These notes follow a three-helix minibinder of 94 residues, edited step by step against a transposase from Lactobacillus, an enzyme of the family that moves DNA segments; the sequence used may be only one domain of it. Every structure and outcome here is computed; nothing has been measured at the bench, and whether any of these designs really binds is unknown.

Target sequence: MPTRLKKDIINYFKRFPITVRNKVKTVTMDLNYYYDIMAKELFPNAQVILDRFHIVQMLNRSFNSCRIQEMKKHKKGSWEYNLLKYYWKLYLKPFDDLEKVKPCYQSRLKDTLTQEQIVADGLSLNNELENTYNLMQDISKALKDRDTKKLRSLI
Starting design: GAEELLEAAIPIAEKLQKEIARKMERAEGDEEKQEELRELREDVESAMEQIQLVAALMAFAEGEMEEAEEKIDETILEFVLDDLKEIKKEVKKQ

Here is the predicted structure of the unmutated complex.
């Protein structure tokens, strides 16, 4: 990425007070490690391990590209199309954070499903999606477990 | 490139957020229209979140991005831009 674009994005977020930027940091925690790494430049003195983040970034990019390509094979408004389009954030969440017991009505699917069921149905549409998802989950879990131990030792 | 797509998508999404908010204010008391506008607002918010995710990935690359990564980001942003244009058509109907 050009250095100018990186500076423009950082400058855009720096226009907001620290209280607003703290809200963005909270959303980043829900989206894996992505925003924690970027937050280091916006919130000085944050400790982040960049090499571990690279692997997760590459997998998320690959997953999202595959999801969009699979989605395009289906008619707009179909169950398969909606499952991949409107629920993209669920595929990026840790598996353990997905709701598995209490279903909720999903107007985009016209069905009552748990978050786990939504993800399972979406992954069933394409073997590459399922394989990439499982790898993302395994690597993210391993990195989180190691990062938590190291972070505690630094405090 | 991905930078041009990002710069094109952001103003469209921001304008739609403002237009939807204005139309929701004017539709006070019409629950069916309010529900339709809330879904469109959620769609724009989802598009903005995808834009923010890609922008963060691009910023994190520290000025050096592989050609394959840029093409993936372009693919995602092209979809988001097309999605925003479709949302704009639906907002106009409201």
């Amino acid at each position: 990425m050009p250095t100018r674009l990186k500076k423009d994005i950082i400058n855009y977020f720096k226009r907001f007070p620290i209280t607003v930027r703290n809200k963005v940091k909270t959303v980043t925690m829900d989206l894996n490690y992505y925003y924690d790494i970027m937050a280091k430049e916006l919130f000085p003195n944050a400790q982040v391990i960049l090499d571990r983040f690279h692997i997760v970034q590459m997998l998320n990019r690959s997953f999202n590209s595959c999801r969009i390509q699979e989605m395009k094979k289906h008619k707009k408004g179909s169950w398969e199309y909606n499952l991949l389009k409107y629920y993209w954030k669920l595929y990026l969440k840790p598996f353990d954070d997905l709701e598995k017991v209490k279903p909720c009505y999903q107007s985009r699917l016209k069905d009552t499903l748990t978050q786990e069921q939504i993800v399972a149905d979406g992954l069933s549409l394409n073997n590459e999606l399922e394989n990439t998802y499982n790898l993302m989950q395994d690597i993210s879990k391993a990195l989180k477990d190691r990062d938590t131990k190291k972070l505690r030792s630094l405090i | 490139g991905a930078e041009e797509l990002l710069e094109a998508a952001i103003p469209i999404a921001e304008k739609l957020q403002k237009e939807i908010a204005r139309k929701m204010e004017r539709a006070e008391g019409d629950e069916e229209k309010q529900e339709e506008l809330r879904e469109l607002r959620e769609d724009v918010e989802s598009a903005m979140e995808q834009i923010q995710l890609v922008a963060a990935l691009m910023a994190f690359a520290e000025g050096e991005m592989e050609e394959a990564e840029e093409k993936i980001d372009e693919t995602i942003l092209e979809f988001v831009l097309d999605d925003l244009k479709e949302i704009k058509k639906e907002v106009k109907k409201q």

In the starting pose, all three binder helices meet the target. On helix 1, E3 pairs with target R4 and L6 rests on target L5, while E7 sits near D8, a like charge. Along helix 2, D43 forms a salt bridge with R108, S46 hydrogen-bonds to W88, E49 pairs with K89, and Q50 lies against W88. Further along, A56 touches Y35, L57 covers Q57 and R61, M58 reaches L5, and F60 sits among L50, F53, H54 and Q57. In the loop that follows, the backbone of G63 bonds to that of M1. On helix 3, E69 and D73 both pair with R61, I72 and I76 lie along R61, N64, S65 and I68, F79 contacts I68, M71 and K85, and D83 pairs with K85. The target surface is rich in arginine and lysine. This design serves as the parent sequence.

The first variant is L6R + F60Y. L6, on helix 1, touches target L5; F60, near the end of helix 2, sits among L50, F53, H54 and Q57. The verdict on L6R + F60Y is reduced predicted binding, so the parent sequence stays. The model gives no trustworthy placement for either new side chain. Both substitutions add polarity where the old residues made largely nonpolar contacts, which may be the cost, but the pair cannot be separated.

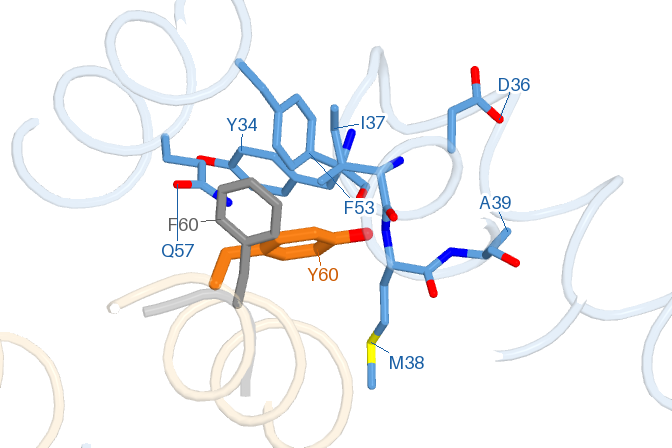
F60Y modelled on the parent's pose, with the old side chain in gray, the new one in orange and target residues Y34, D36, I37, M38, A39, F53 and Q57 in blue. Here and below, any dashes link polar atoms that lie close in one sampled model; the text counts only contacts that most of the models share.

Next comes M65E + I72E. M65, in the loop before helix 3, only grazes target M1 and R61; I72, on helix 3, lies against R61 and S65. Against the target, the M65E + I72E variant is predicted to perform better than the parent sequence, and it becomes the new parent. E65 now forms a salt bridge with R61, and E72 rests on R61, S62 and S65, in a somewhat shifted pose. Acids beside an arginine and two serines are a plausible reason, though the two substitutions share the credit.

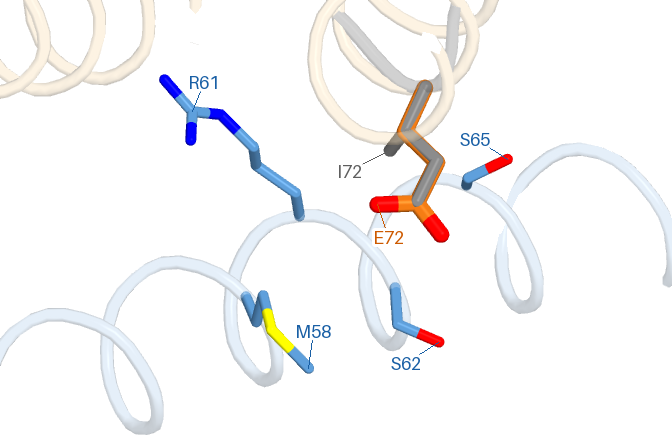
I72E in the new pose, with the old binder overlaid and target residues M58, R61, S62 and S65 drawn.

E64R changes a loop residue next to E65. E64 has no steady contact with the target. Against the target, the E64R variant performs worse than the parent sequence in the prediction, and it is set aside. R64 makes no steady contact either, and the pose moves. The contacts do not explain the loss; a reversed charge close to a basic surface may matter even without touching it.

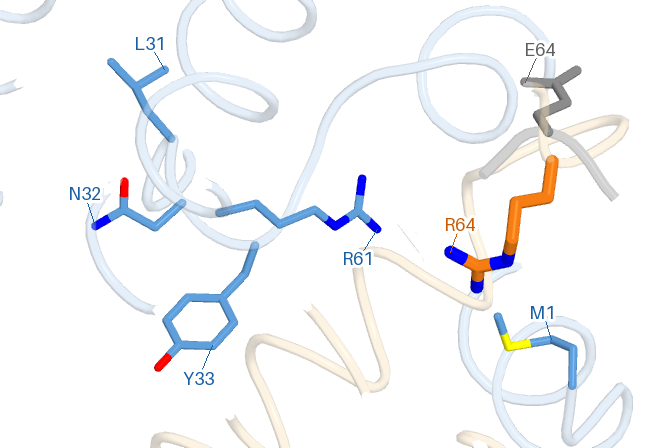
E64R, with target residues M1, L31, N32, Y33 and R61 drawn.

E62S sits in the same loop, where E62 brushes target N32. The E62S variant of this binder is predicted to be no different from the parent sequence in binding, and the parent is kept. S62 turns up against H54 instead, in a shifted pose. One light contact seems to be exchanged for another, with no clear gain.

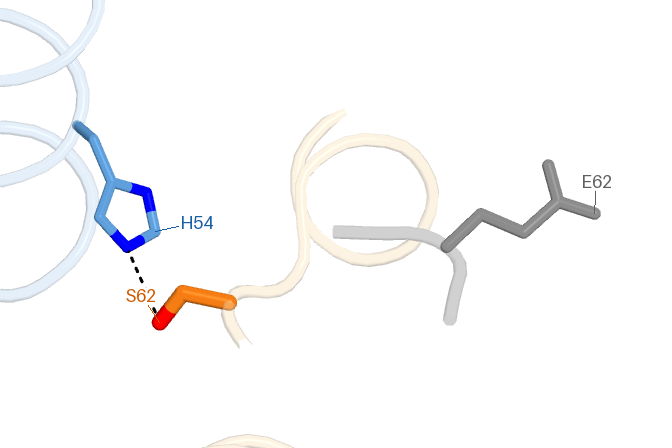
E62S in its new pose, with the old binder overlaid and target residue H54 drawn.

A61H + F79D pairs a site at the end of helix 2 with one on helix 3. A61 has no steady target contact; F79 lies on I68, M71 and the long side chain of K85. What A61H + F79D does, basically, is cut predicted binding by a large margin, and the parent sequence stands. Neither new residue gets a reliable placement. Aspartate is small and charged, so it probably cannot replace a phenylalanine against I68 and M71, though A61H may contribute.

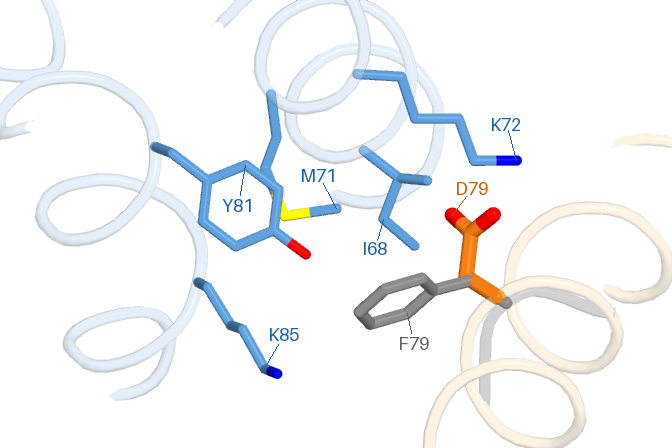
F79D modelled on the parent's pose, with target residues I68, M71, K72, Y81 and K85 drawn.

E64Q + E86D returns to the loop and adds a site far along helix 3. E64 still touches nothing steadily; E86 forms a salt bridge with target K76. The verdict on E64Q + E86D is reduced predicted binding, and the parent sequence is retained. D86 keeps the bridge to K76, Q64 remains without a steady contact, and I76 now also reaches R61 as the pose shifts. Nothing in these contacts accounts for the loss.

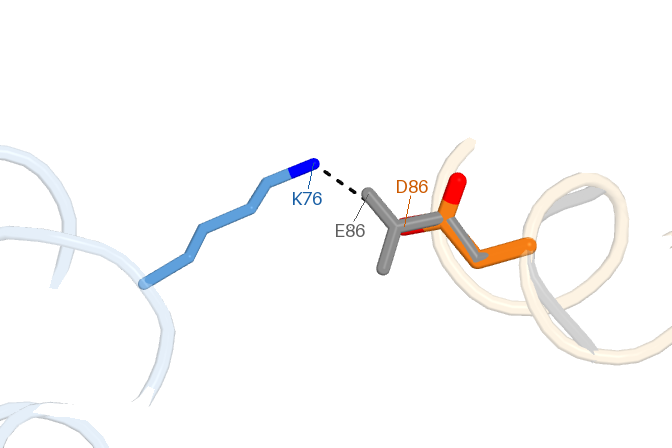
E86D in its new pose, with the old binder overlaid and target residue K76 drawn.

S46M replaces a small polar residue on helix 2, one that hydrogen-bonds to target W88. Against the target, the S46M variant is predicted to perform worse than the parent sequence, which carries on unchanged. M46 covers more of the surface, lying against K85, Y86 and W88, but the hydrogen bond is gone. The likely reading is that added bulk does not repay the lost polar contact.

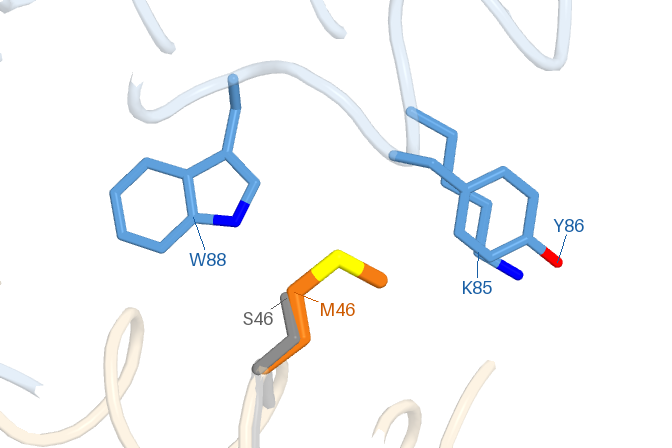
S46M in its new pose, with the old binder overlaid and target residues K85, Y86 and W88 drawn.

E49R reverses a charge about one helical turn along from S46. E49 rests on target W88 and forms a salt bridge with K89. Against the target, the E49R variant performs far worse than the parent sequence by prediction, and it is dropped. The model finds no dependable pose. An arginine facing K89 sets positive against positive, which plausibly turns an attraction into a repulsion.

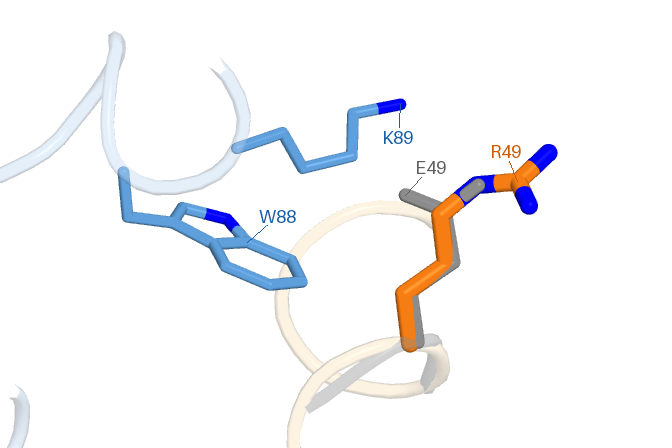
E49R modelled on the parent's pose, with target residues W88 and K89 drawn.

Q50Y + E64Y puts a tyrosine at two sites. Q50 is E49's neighbor on helix 2 and lies against W88; E64 is the loop residue without a steady contact. The Q50Y + E64Y variant of this binder is predicted to be a much weaker binder than the parent sequence, so the parent remains. Neither tyrosine is placed with any confidence. Tyrosine is bulkier than glutamine and may not fit beside W88, but the role of E64Y is not isolated.

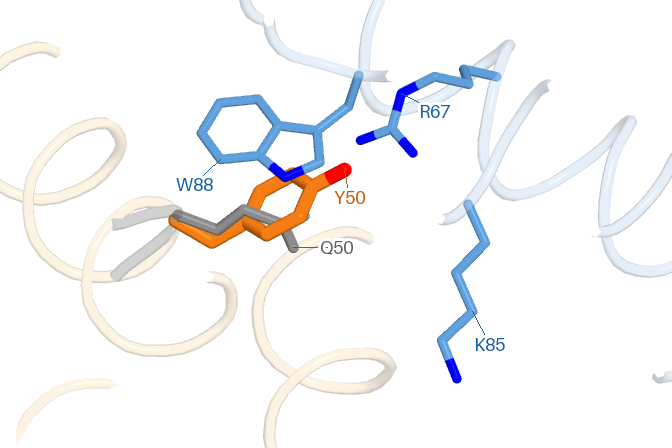
Q50Y modelled on the parent's pose, with target residues R67, K85 and W88 drawn.

M58W + E64L again joins helix 2 to the loop. In the current pose M58 only skims target R61, and E64 has no steady contact. What M58W + E64L does, basically, is reduce predicted binding severely, and the parent sequence is kept. No reliable pose emerges for either residue. Tryptophan is much larger than methionine and may crowd this site, but the two substitutions cannot be told apart.

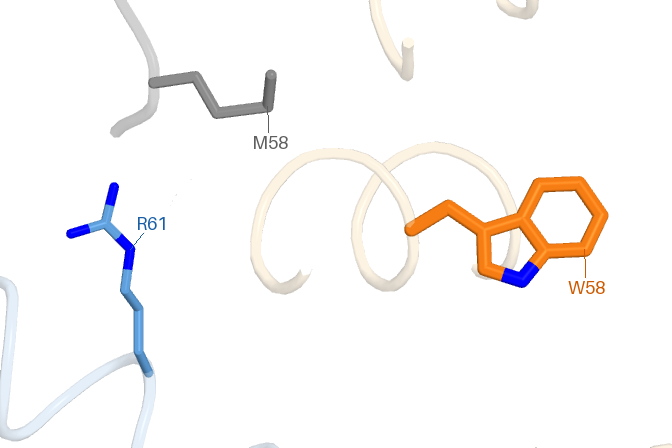
M58W modelled on the parent's pose, with target residue R61 drawn.

F60M + T75I revisits the end of helix 2 and adds a site on helix 3. In the parent sequence's pose F60 now lies on target D30, and T75 lightly touches S65, I68 and Q69. The verdict on F60M + T75I is improved predicted binding, and this variant becomes the parent sequence. M60 moves onto Q57, while I75 makes fuller contact with S65, I68 and Q69. Isoleucine's larger nonpolar side chain probably suits I68 better than threonine does, but F60M may share the credit.

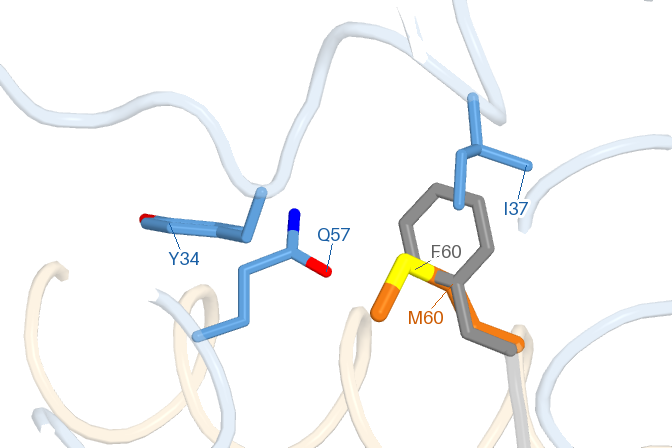
F60M in its new pose, with the old binder overlaid and target residues Y34, I37 and Q57 drawn.

E3V + L53V trims two side chains. E3, on helix 1, no longer has a steady target contact, and L53, on helix 2, brushes N64 and W88. Against the target, the E3V + L53V variant is predicted to perform on par with the parent sequence, which is kept. Neither valine holds a steady contact, and M60 comes off Q57 in the shifted pose. Losing such light touches appears to cost little.

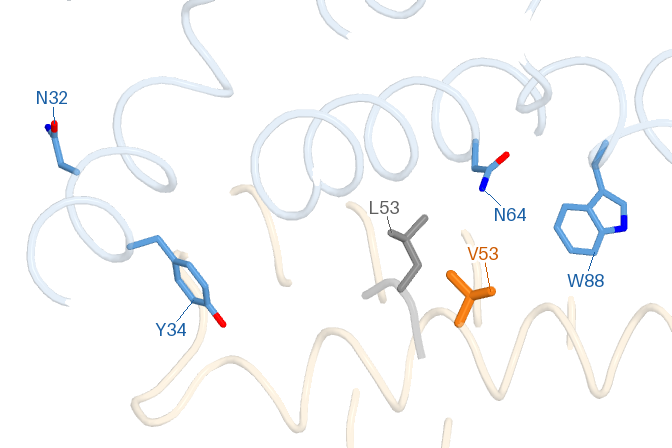
L53V, with target residues N32, Y34, N64 and W88 drawn.

L53M tests the same helix 2 site alone, starting from the same leucine and its faint contacts with N64 and W88. Against the target, the L53M variant performs on par with the parent sequence in the prediction, so nothing is carried forward. M53 settles on N64, and Q50 gains a hydrogen bond to R67. The extra contacts bring no predicted gain, and the contacts alone do not say why.

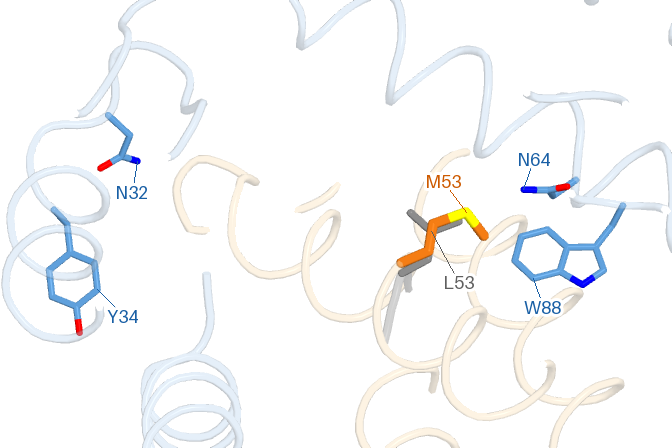
L53M, with target residues N32, Y34, N64 and W88 drawn.

L53K + E70Y gives position 53 a positive charge and changes E70, a helix 3 residue with no steady target contact. L53 itself still only brushes N64 and W88. The L53K + E70Y variant of this binder is predicted to be a weaker binder than the parent sequence, and the parent stays. K53 lies against W88, while Y70 touches nothing steadily. Together the substitutions add a positive charge and remove a negative one, probably a poor trade near a basic surface, though neither is tested alone.

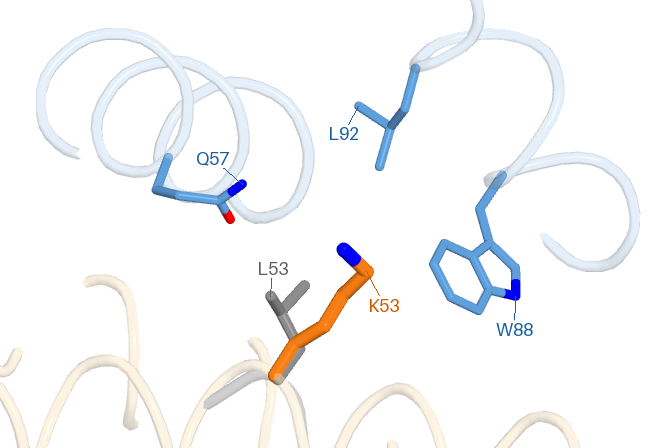
L53K in its new pose, with the old binder overlaid and target residues Q57, W88 and L92 drawn.

D73N changes a helix 3 residue that lies against target R61 and forms a salt bridge with it. What D73N does, basically, is boost predicted binding, and the variant becomes the parent sequence. N73 keeps hold of R61 through a hydrogen bond. Elsewhere, E72 gains a salt bridge with R61, Q50 a hydrogen bond to R67, and L57 a contact with M58, while M60 leaves Q57. With E65, E69 and E72 already near R61, removing one negative charge may relieve crowding among the acids.

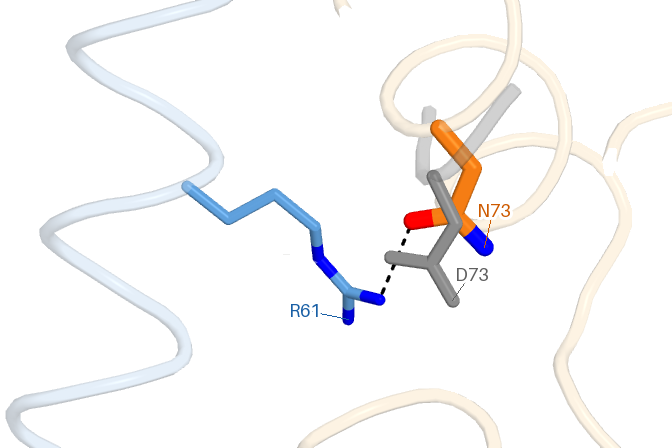
D73N, with target residue R61 drawn.

The best design overall is therefore the one carrying M65E, I72E, F60M, T75I and D73N, predicted to bind far better than the start.

Final design: GAEELLEAAIPIAEKLQKEIARKMERAEGDEEKQEELRELREDVESAMEQIQLVAALMAMAEGEEEEAEEKENEIILEFVLDDLKEIKKEVKKQ

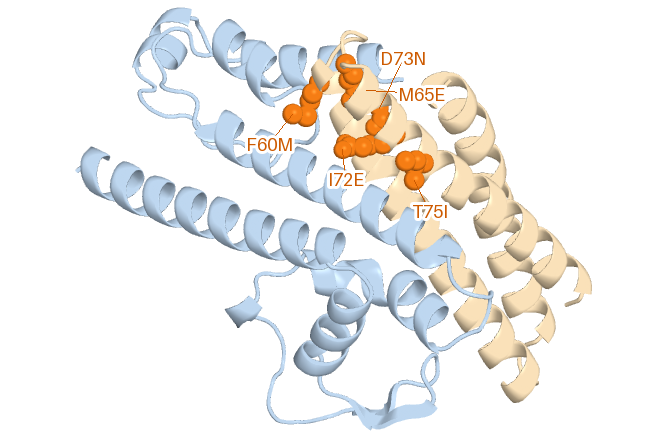
The whole final complex, with the target in pale blue, the binder in pale orange and the side chains that differ from the start as orange spheres.

What this target seems to want, as far as the predictions go, is acidic and polar side chains around its arginines and lysines, with nonpolar ones between them. R61 is the hub: E65, E69 and E72 pair with it and N73 hydrogen-bonds to it. The predictions favor several acids here, but not one at every position, since asparagine does better than aspartate at 73.

On helix 3, I75 and I76 cover the stretch around S65 and I68, and F79 spans I68, M71 and K85. These positions call for nonpolar side chains, and the one variant with a charge at 79 fares far worse, though A61H came with it. D83 adds a salt bridge with K85.

On helix 2, the predictions favor keeping S46 small and polar for W88, E49 acidic for K89, and Q50 as glutamine, which reaches both W88 and R67. D43 pairs with R108, and L57 covers Q57, M58 and R61. Position 53 tolerates methionine, and valine in company with E3V, without gain.

The things to avoid are a positive charge facing K89, extra bulk at 46, and probably large aromatics at 50 and 58, where the evidence comes from paired substitutions. E64 deserves caution too: it touches nothing steadily, yet E64R alone is predicted to weaken binding, and every other variant that changes it also fares worse.